# Fitting a helical minibinder to CheW

How does a helix grip a surface where greasy side chains sit among hydroxyls, amides and charges? This site on CheW, a chemotaxis protein from Clostridiaceae, spreads that mixture across strands and loops. A binder must cover the hydrocarbon without stranding polar groups.

Target sequence: MQVVVFTLGSEKFALETRIVHGIEKMMTITRVPTAPYYIKGLANLRGSIISVINLKSYLNMDNINEEDNIIIIELGEEKVGIMVDNVHEVVDISHDMIERVNDASSYIKGVINFQDSVVTLLEGEMLLEQ

Starting binder: SSEEEIRKFKKNLKDEDIDEKMEEVAEKLIEKYAPELDDEEVDQLIQIIEILLKKFGITNEDDLIEAVDEFFKQIKEKEEEQNQ

Computed backbone of the complex, before any changes:
Amino acid sequence: MQVVVFTLGSEKFALETRIVHGIEKMMTITRVPTAPYYIKGLANLRGSIISVINLKSYLNMDNINEEDNIIIIELGEEKVGIMVDNVHEVVDISHDMIERVNDASSYIKGVINFQDSVVTLLEGEMLLEQ
Amino acid sequence: SSEEEIRKFKKNLKDEDIDEKMEEVAEKLIEKYAPELDDEEVDQLIQIIEILLKKFGITNEDDLIEAVDEFFKQIKEKEEEQNQ
């Protein structure tokens, strides 16, 4: 399987490219009063209106660094923007490289142990399933 | 056309058996904004309303108006910057 690796602060995460529609630079986001705390707002992606989430906020992480990229994922018929600090690379991994985590949240598929780093693989389809 | 998109949107709201308050607010937003919008903007308005009501669960009318007003204002300002 192929994954895109990105950062939130000093931590590395990944999403399967299967659900990734594209990667954008930061764009204008319209703030929405009383939206859920992890929602940054709405954006116009070439005529499609998308909700944009701050993934650090969703994961209750410190928000130290600037979010430089938006990863566009497709959930069913909807596109959702995911704000991340930086996008690094696309990597091929085998399924046996993924270690499952007991009692992890439904949006965590597992962890990938590279020789010099640990990357948390997210289950993108389970993000915002509440 | 805008009229067809609006009719489809209103029918879908009734078929989805959503909260009566959400349906009333959606109709009020359409009536408020759609007369001054072109077809593309009506399509955007419908998309915004669906996200605000169904995904964010926002039913306060003043909050919804603020969000819609700010969204179209930002689109207009960005278009003016690109044309300068």
């Amino acid at each position: 399987m192929q994954v895109v690796v990105f950062t939130l602060g000093s931590e590395k995460f990944a999403l399967e490219t299967r659900i990734v529609h594209g990667i954008e630079k930061m764009m204008t986001i319209t703030r929405v009063p009383t939206a859920p705390y992890y929602i940054k707002g709405l954006a116009n992606l070439r005529g499609s209106i998308i909700s944009v989430i701050n993934l650090k906020s969703y994961l209750n992480m410190d928000n130290i660094n600037e979010e430089d990229n938006i990863i566009i994922i497709e959930l069913g018929e909807e596109k959702v923007g995911i704000m991340v600090d930086n996008v690094h690379e696309v990597v091929d991994i085998s399924h046996d490289m993924i270690e499952r985590v007991n009692d992890a949240s439904s949006y965590i598929k597992g962890v990938i142990n590279f020789q010099d780093s640990v990357v948390t693989l997210l289950e993108g389809e389970m993000l915002l399933e509440q | 056309s805008s009229e067809e998109e609006i009719r489809k949107f209103k029918k879908n709201l009734k078929d989805e058996d959503i909260d009566e308050k959400m349906e009333e607010v959606a109709e009020k937003l359409i009536e408020k904004y759609a007369p001054e919008l072109d077809d593309e903007e009506v399509d955007q308005l419908i998309q915004i309303i669906e996200i605000l009501l169904k995904k964010f669960g926002i039913t306060n009318e003043d909050d919804l108006i603020e969000a819609v007003d700010e969204f179209f204002k930002q689109i207009k300002e960005k278009e003016e910057e690109q044309n300068q």

The 84-residue binder faces CheW mainly through helices 3 and 4. Mutations are always in the binder, and CheW residues are marked as the target's. Each variant is compared with the baseline, the best design so far. All structures and outcomes here come from a structural model: plausible predictions, untested by experiment.

## 1. Positions 56 and 63

Problem: What do Phe56→Gly in helix 3 and Asp63→Gly in helix 4 do?

Solution: They bring a large predicted loss, and the model cannot place the binder reliably. Phe56 originally covers target Val32, Ala35, Pro36, Ile39, Leu42 and Ser51, while Asp63 hydrogen-bonds to target Thr34. Glycine offers neither interaction and may also loosen the helices.

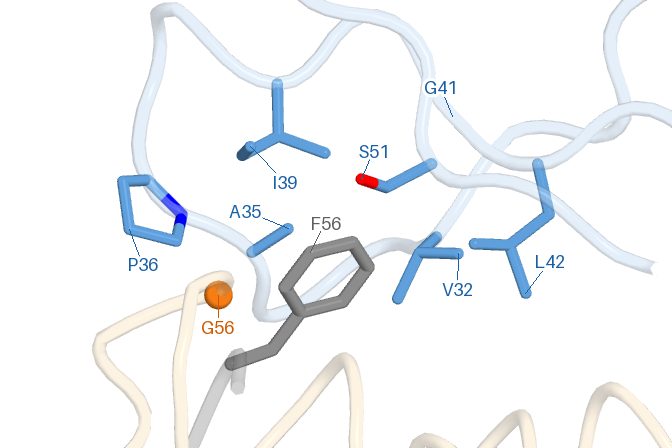
Phe56→Gly near target Val32, Pro36, Ile39 and Leu42, with the old side chain gray, the new residue orange and the target blue. These views use one predicted model apiece and draw its polar contacts as dashes; some don't hold up in repeat predictions, and the text doesn't count them.

## 2. Positions 44, 58, 63 and 66

Problem: How do Gln44→Glu, Ile58→Leu, Asp63→Asn and Glu66→Lys fare?

Solution: The modelled interface deteriorates sharply. Glu44 gains a hydrogen bond to target Asn44, but Asn63 lacks the one to target Thr34. Leu58, in the binder's connecting loop, and Lys66 only graze the target's Pro33–Thr34 stretch. Looser packing there may outweigh the new bond.

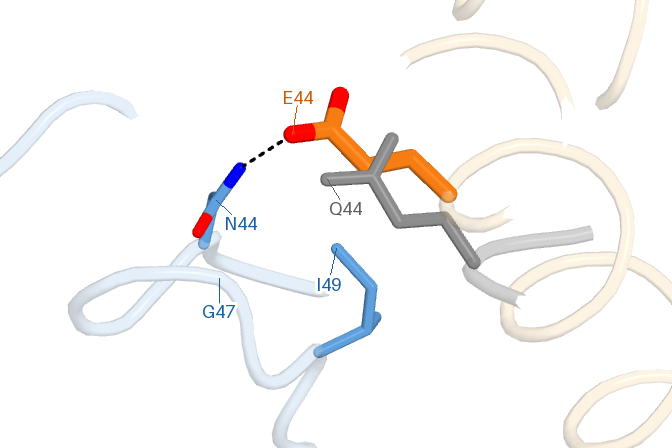
Gln44→Glu beside target Asn44, Gly47 and Ile49.

## 3. Positions 58, 66, 67 and 75

Problem: What follows from Ile58→Val, Glu66→Arg, Ala67→Gly and Ile75→Thr?

Solution: Predicted binding is much weaker. Arg66 still meets target Pro33, but Val58 gives up Ile58's packing against target Thr34 and Ala35, and Gly67 loses target Val32. Thr75 has no lasting contact. The smaller residues probably leave gaps.

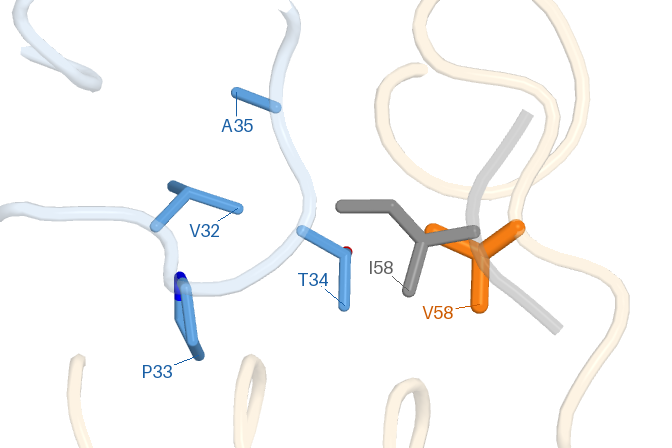
Ile58→Val with target Val32, Pro33, Thr34 and Ala35.

## 4. Positions 51 and 58

Problem: What is the effect of Ile51→Tyr with Ile58→Thr?

Solution: The predicted effect is strongly negative. Ile51, in helix 3, lies across target Leu42, Ile49 and Ile50. Tyrosine keeps Leu42 but trades the isoleucines for target Ser51, while Thr58 merely brushes target Thr34. Both changes plausibly erode the hydrophobic fit.

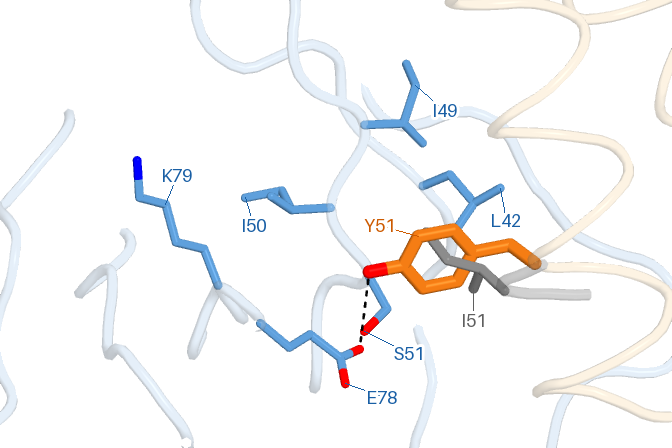
Ile51→Tyr near target Leu42, Ile49, Ile50 and Ser51.

## 5. Positions 47 and 66

Problem: Where do Gln47→Leu and Glu66→Asp lead?

Solution: The pair is expected to hurt. Leu47 still rests on target Ile49 but cannot reproduce glutamine's hydrogen bond to its backbone. The shorter Asp66 falls away from target Pro33. Either could explain the loss.

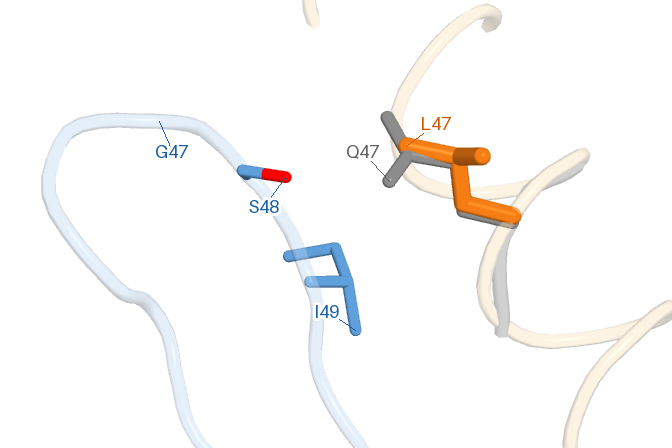
Gln47→Leu beside target Gly47, Ser48 and Ile49.

## 6. Position 47

Problem: What does Gln47→Glu do alone?

Solution: Predicted binding is essentially unchanged, and the baseline stays. Glutamate preserves both the packing and the backbone hydrogen bond at target Ile49. That suggests reach and a hydrogen-bond acceptor matter more here than charge.

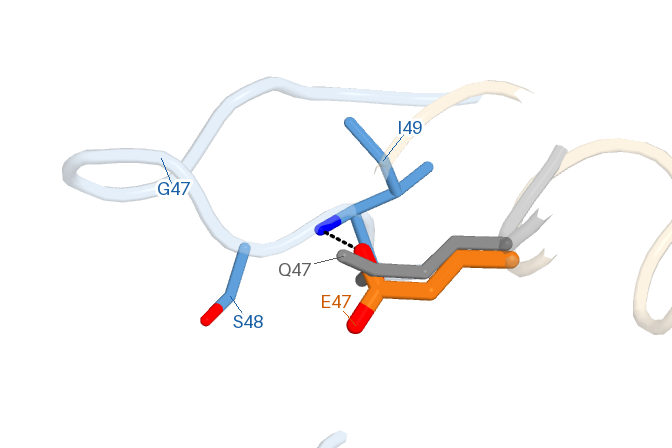
Gln47→Glu with target Gly47, Ser48 and Ile49.

## 7. Position 51

Problem: How does the interface respond to Ile51→Val?

Solution: The result is a predicted loss. One carbon shorter, valine reaches target Leu42 but neither Ile49 nor Ile50. Binder Phe56 and Ala67 also shed contacts, so isoleucine's length may help seat both helices.

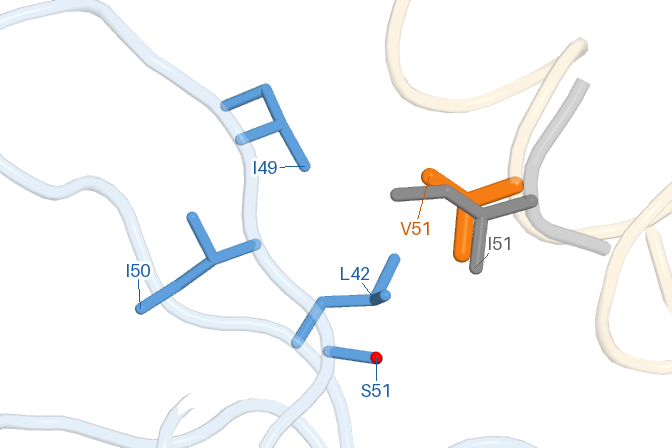
Ile51→Val near target Leu42, Ile49 and Ile50.

## 8. Positions 66 and 67

Problem: What happens with Glu66→Leu and Ala67→Arg in helix 4?

Solution: The modelled interface deteriorates badly, leaving no dependable binding arrangement. Glu66 and Ala67 previously sit against target Pro33 and Val32, respectively. Arginine may be too bulky for alanine's space, although its effect cannot be separated from leucine's.

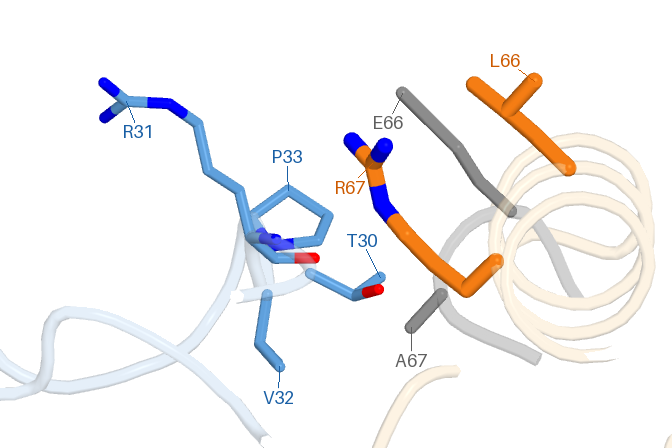
Ala67→Arg and Glu66→Leu beside target Thr30, Arg31, Val32 and Pro33.

## 9. Positions 13, 25, 48 and 70

Problem: What comes of Leu13→Ala, Val25→Thr, Ile48→Phe and Glu70→Asn?

Solution: The modelled interface improves, and all four enter the baseline. Positions 13 and 25, in helices 1 and 2, make no sustained target contact. Phe48 keeps target Leu42 and, in this model, exchanges target Ile49 for Thr30, from which Asn70 retreats. Binder Gln44 also gains a hydrogen bond to target Asn44. The broad ring may bridge strand and loop, but no mutation earns sole credit.

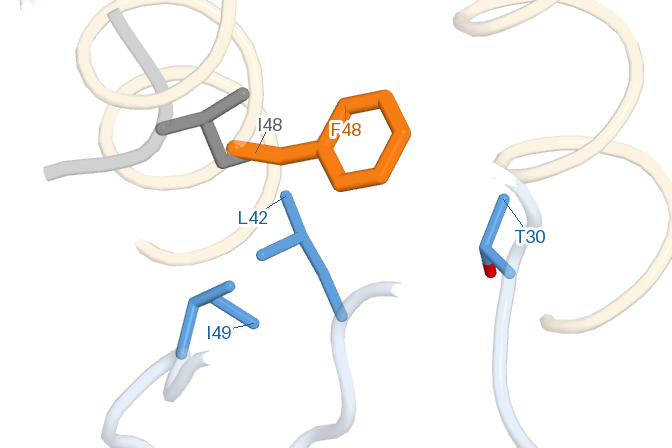
Ile48→Phe among target Thr30, Leu42 and Ile49.

## 10. Position 71

Problem: What does Phe71→Tyr change in helix 4?

Solution: Predicted binding is stronger, and Tyr71 joins the baseline. The ring stays against target Ile49, adds packing with target Thr30, and gains a hydrogen bond to target Asn44. Tyrosine seems suited to this border between greasy and polar surface.

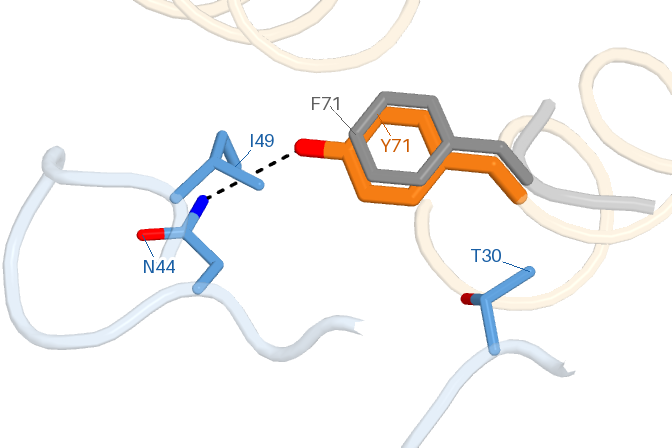
Phe71→Tyr with target Thr30, Asn44 and Ile49.

## 11. Positions 48 and 71

Problem: How do Phe48→Met and Tyr71→Leu perform together?

Solution: The predicted loss is large, with no trustworthy placement on CheW. In the baseline, both rings touch target Thr30 and Ile49, and Phe48 also covers target Leu42. The replacements remain hydrophobic, so shape, area or the missing hydroxyl may be responsible.

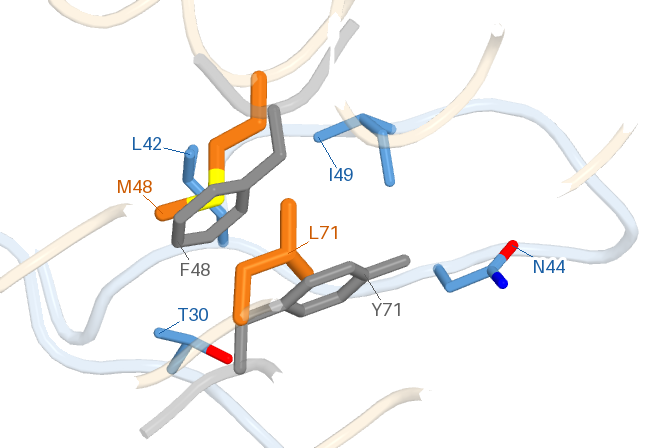
Phe48→Met and Tyr71→Leu near target Thr30, Leu42, Asn44 and Ile49.

## 12. Positions 44, 55, 63 and 71

Problem: What results from Gln44→Val, Lys55→Arg, Asp63→Met and Tyr71→Phe?

Solution: The predicted effect is about neutral, so none is kept. Both hydrogen bonds to target Asn44 disappear, but Val44 adds packing with target Asn44 and Ile49, and Met63 with target Thr34. Arg55 preserves lysine's hydrogen bond to target Ser51 and salt bridge to target Glu78. Extra packing may offset the lost bonds.

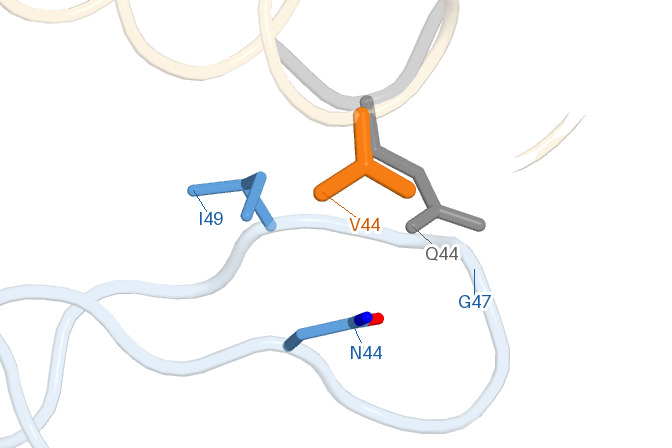
Gln44→Val beside target Asn44, Gly47 and Ile49.

## 13. Positions 55 and 67

Problem: What do Lys55→Ile and Ala67→Tyr bring?

Solution: They are expected to hurt severely, and the binder's position becomes uncertain. Isoleucine cannot replace lysine's polar links to target Ser51 and Glu78. Tyrosine may also crowd target Pro33, where Ala67 sits in the baseline.

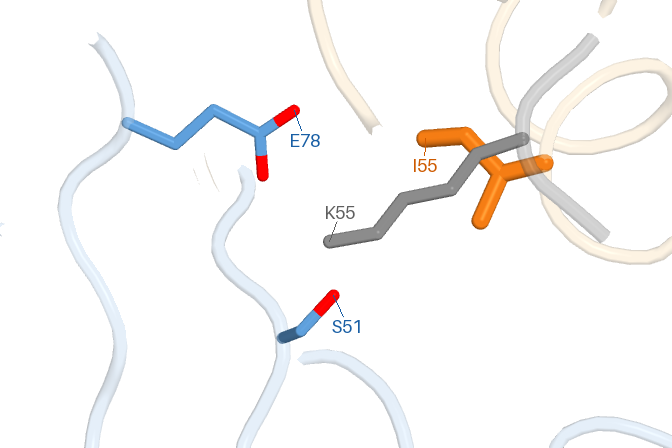
Lys55→Ile near target Ser51 and Glu78, with the variant laid onto the earlier design's pose.

## 14. Position 71

Problem: How does Tyr71→Arg fare?

Solution: Predicted binding is weaker. Arginine hydrogen-bonds to target Thr30 but gives up target Ile49 and Asn44. Binder Phe48 loses target Ile49 too. A new polar contact apparently cannot repay the loss of the ring's interactions.

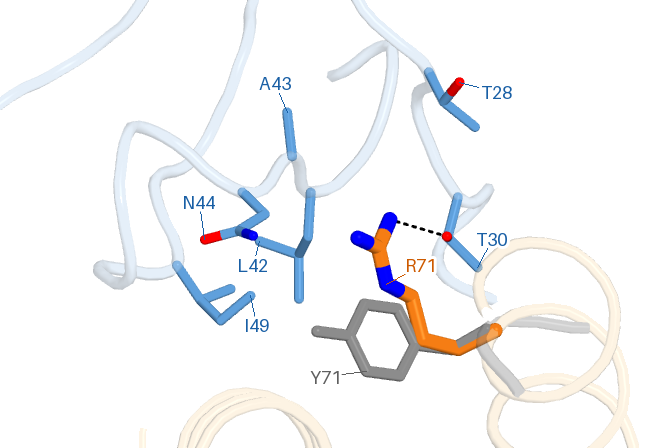
Tyr71→Arg near target Thr30, Asn44 and Ile49.

## 15. Positions 47, 55, 67 and 74

Problem: What is the result of Gln47→His, Lys55→Arg, Ala67→Ser and Gln74→Glu?

Solution: A large predicted loss follows. His47 lacks glutamine's hydrogen bonds to the target backbone at Gly47 and Ile49, and Glu74 loses one at target Ile29. Arg55 keeps the salt bridge but misses target Ser51, while Ser67 only skims target Pro33. These losses may add up.

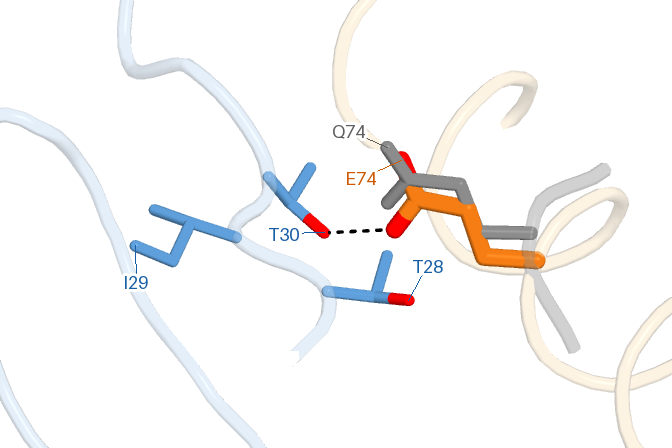
Gln74→Glu beside target Thr28, Ile29 and Thr30.

## 16. Positions 44 and 74

Problem: What do Gln44→Thr in helix 3 and Gln74→Val in helix 4 do?

Solution: The predicted effect is positive, and both enter the baseline. Thr44 drops the hydrogen bond to target Asn44, keeps target Gly47 and adds packing with target Ile49. Val74 retains only target Thr28, losing hydrogen bonds to target Ile29 and Thr30. The contacts do not readily explain the gain; perhaps shorter side chains cost less to immobilize.

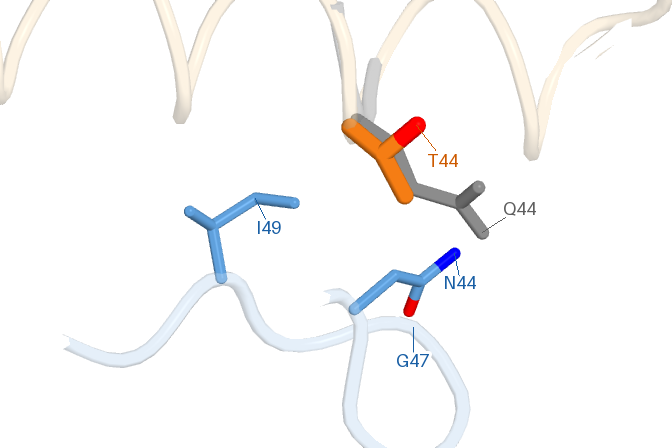
Gln44→Thr with target Asn44, Gly47 and Ile49.

## 17. Positions 48 and 63

Problem: What follows from Phe48→Val and Asp63→Ser?

Solution: The modelled interface deteriorates. Val48 holds target Leu42 and Ile49 but no longer reaches Thr30, and Ser63 loosens contact with target Pro33. Other binder residues gain contacts, apparently too little to compensate.

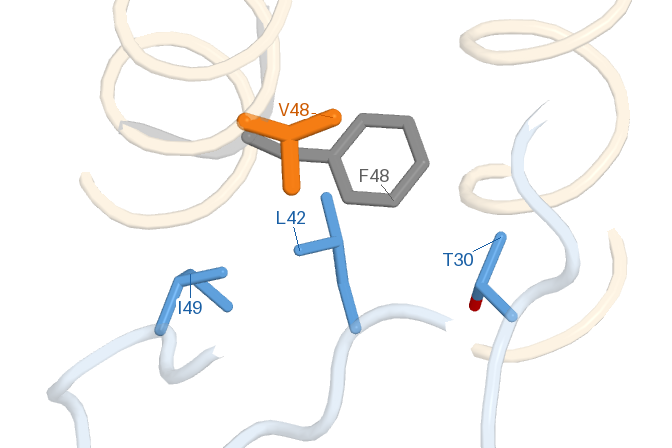
Phe48→Val among target Thr30, Leu42 and Ile49.

## What CheW asks of a binder

Variant 16 is the best overall, with a confidently modelled interface and a large predicted gain over the start. It carries Leu13→Ala, Val25→Thr, Gln44→Thr, Ile48→Phe, Glu70→Asn, Phe71→Tyr and Gln74→Val.

Final binder: SSEEEIRKFKKNAKDEDIDEKMEETAEKLIEKYAPELDDEEVDTLIQFIEILLKKFGITNEDDLIEAVDNYFKVIKEKEEEQNQ

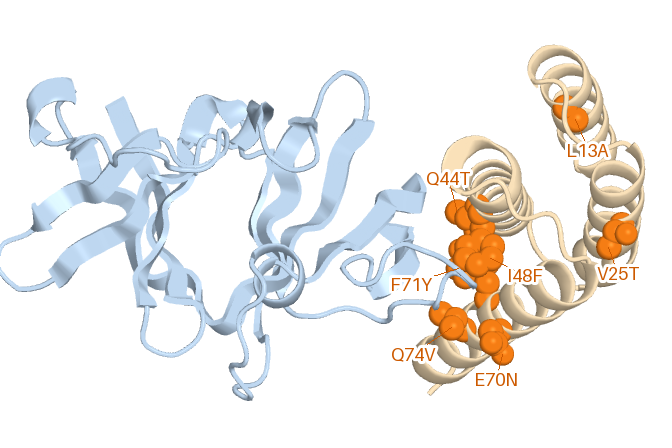
The final complex, with the target pale blue, the binder pale orange and side chains that differ from the start as orange spheres.

The predictions favor a hydrophobic center: binder Phe48 and Ile51 over target Leu42 and Ile49, with Leu52 and Phe56 against the target loop around Val32. Tyrosine is preferred at binder position 71, beside target Ile49, although its hydrogen bond does not persist in the final model.

Around that center, they favor glutamine or glutamate at binder position 47 for the target backbone, and a positive charge at 55 for target Glu78. Compact Thr44 and Val74 work as a pair at the edges.

The models argue against valine at 51 and arginine at 71. Less certainly, since these mutations come in groups, they also discourage removing the rings at 48 and 56, replacing Ile58, or putting bulk in place of Ala67.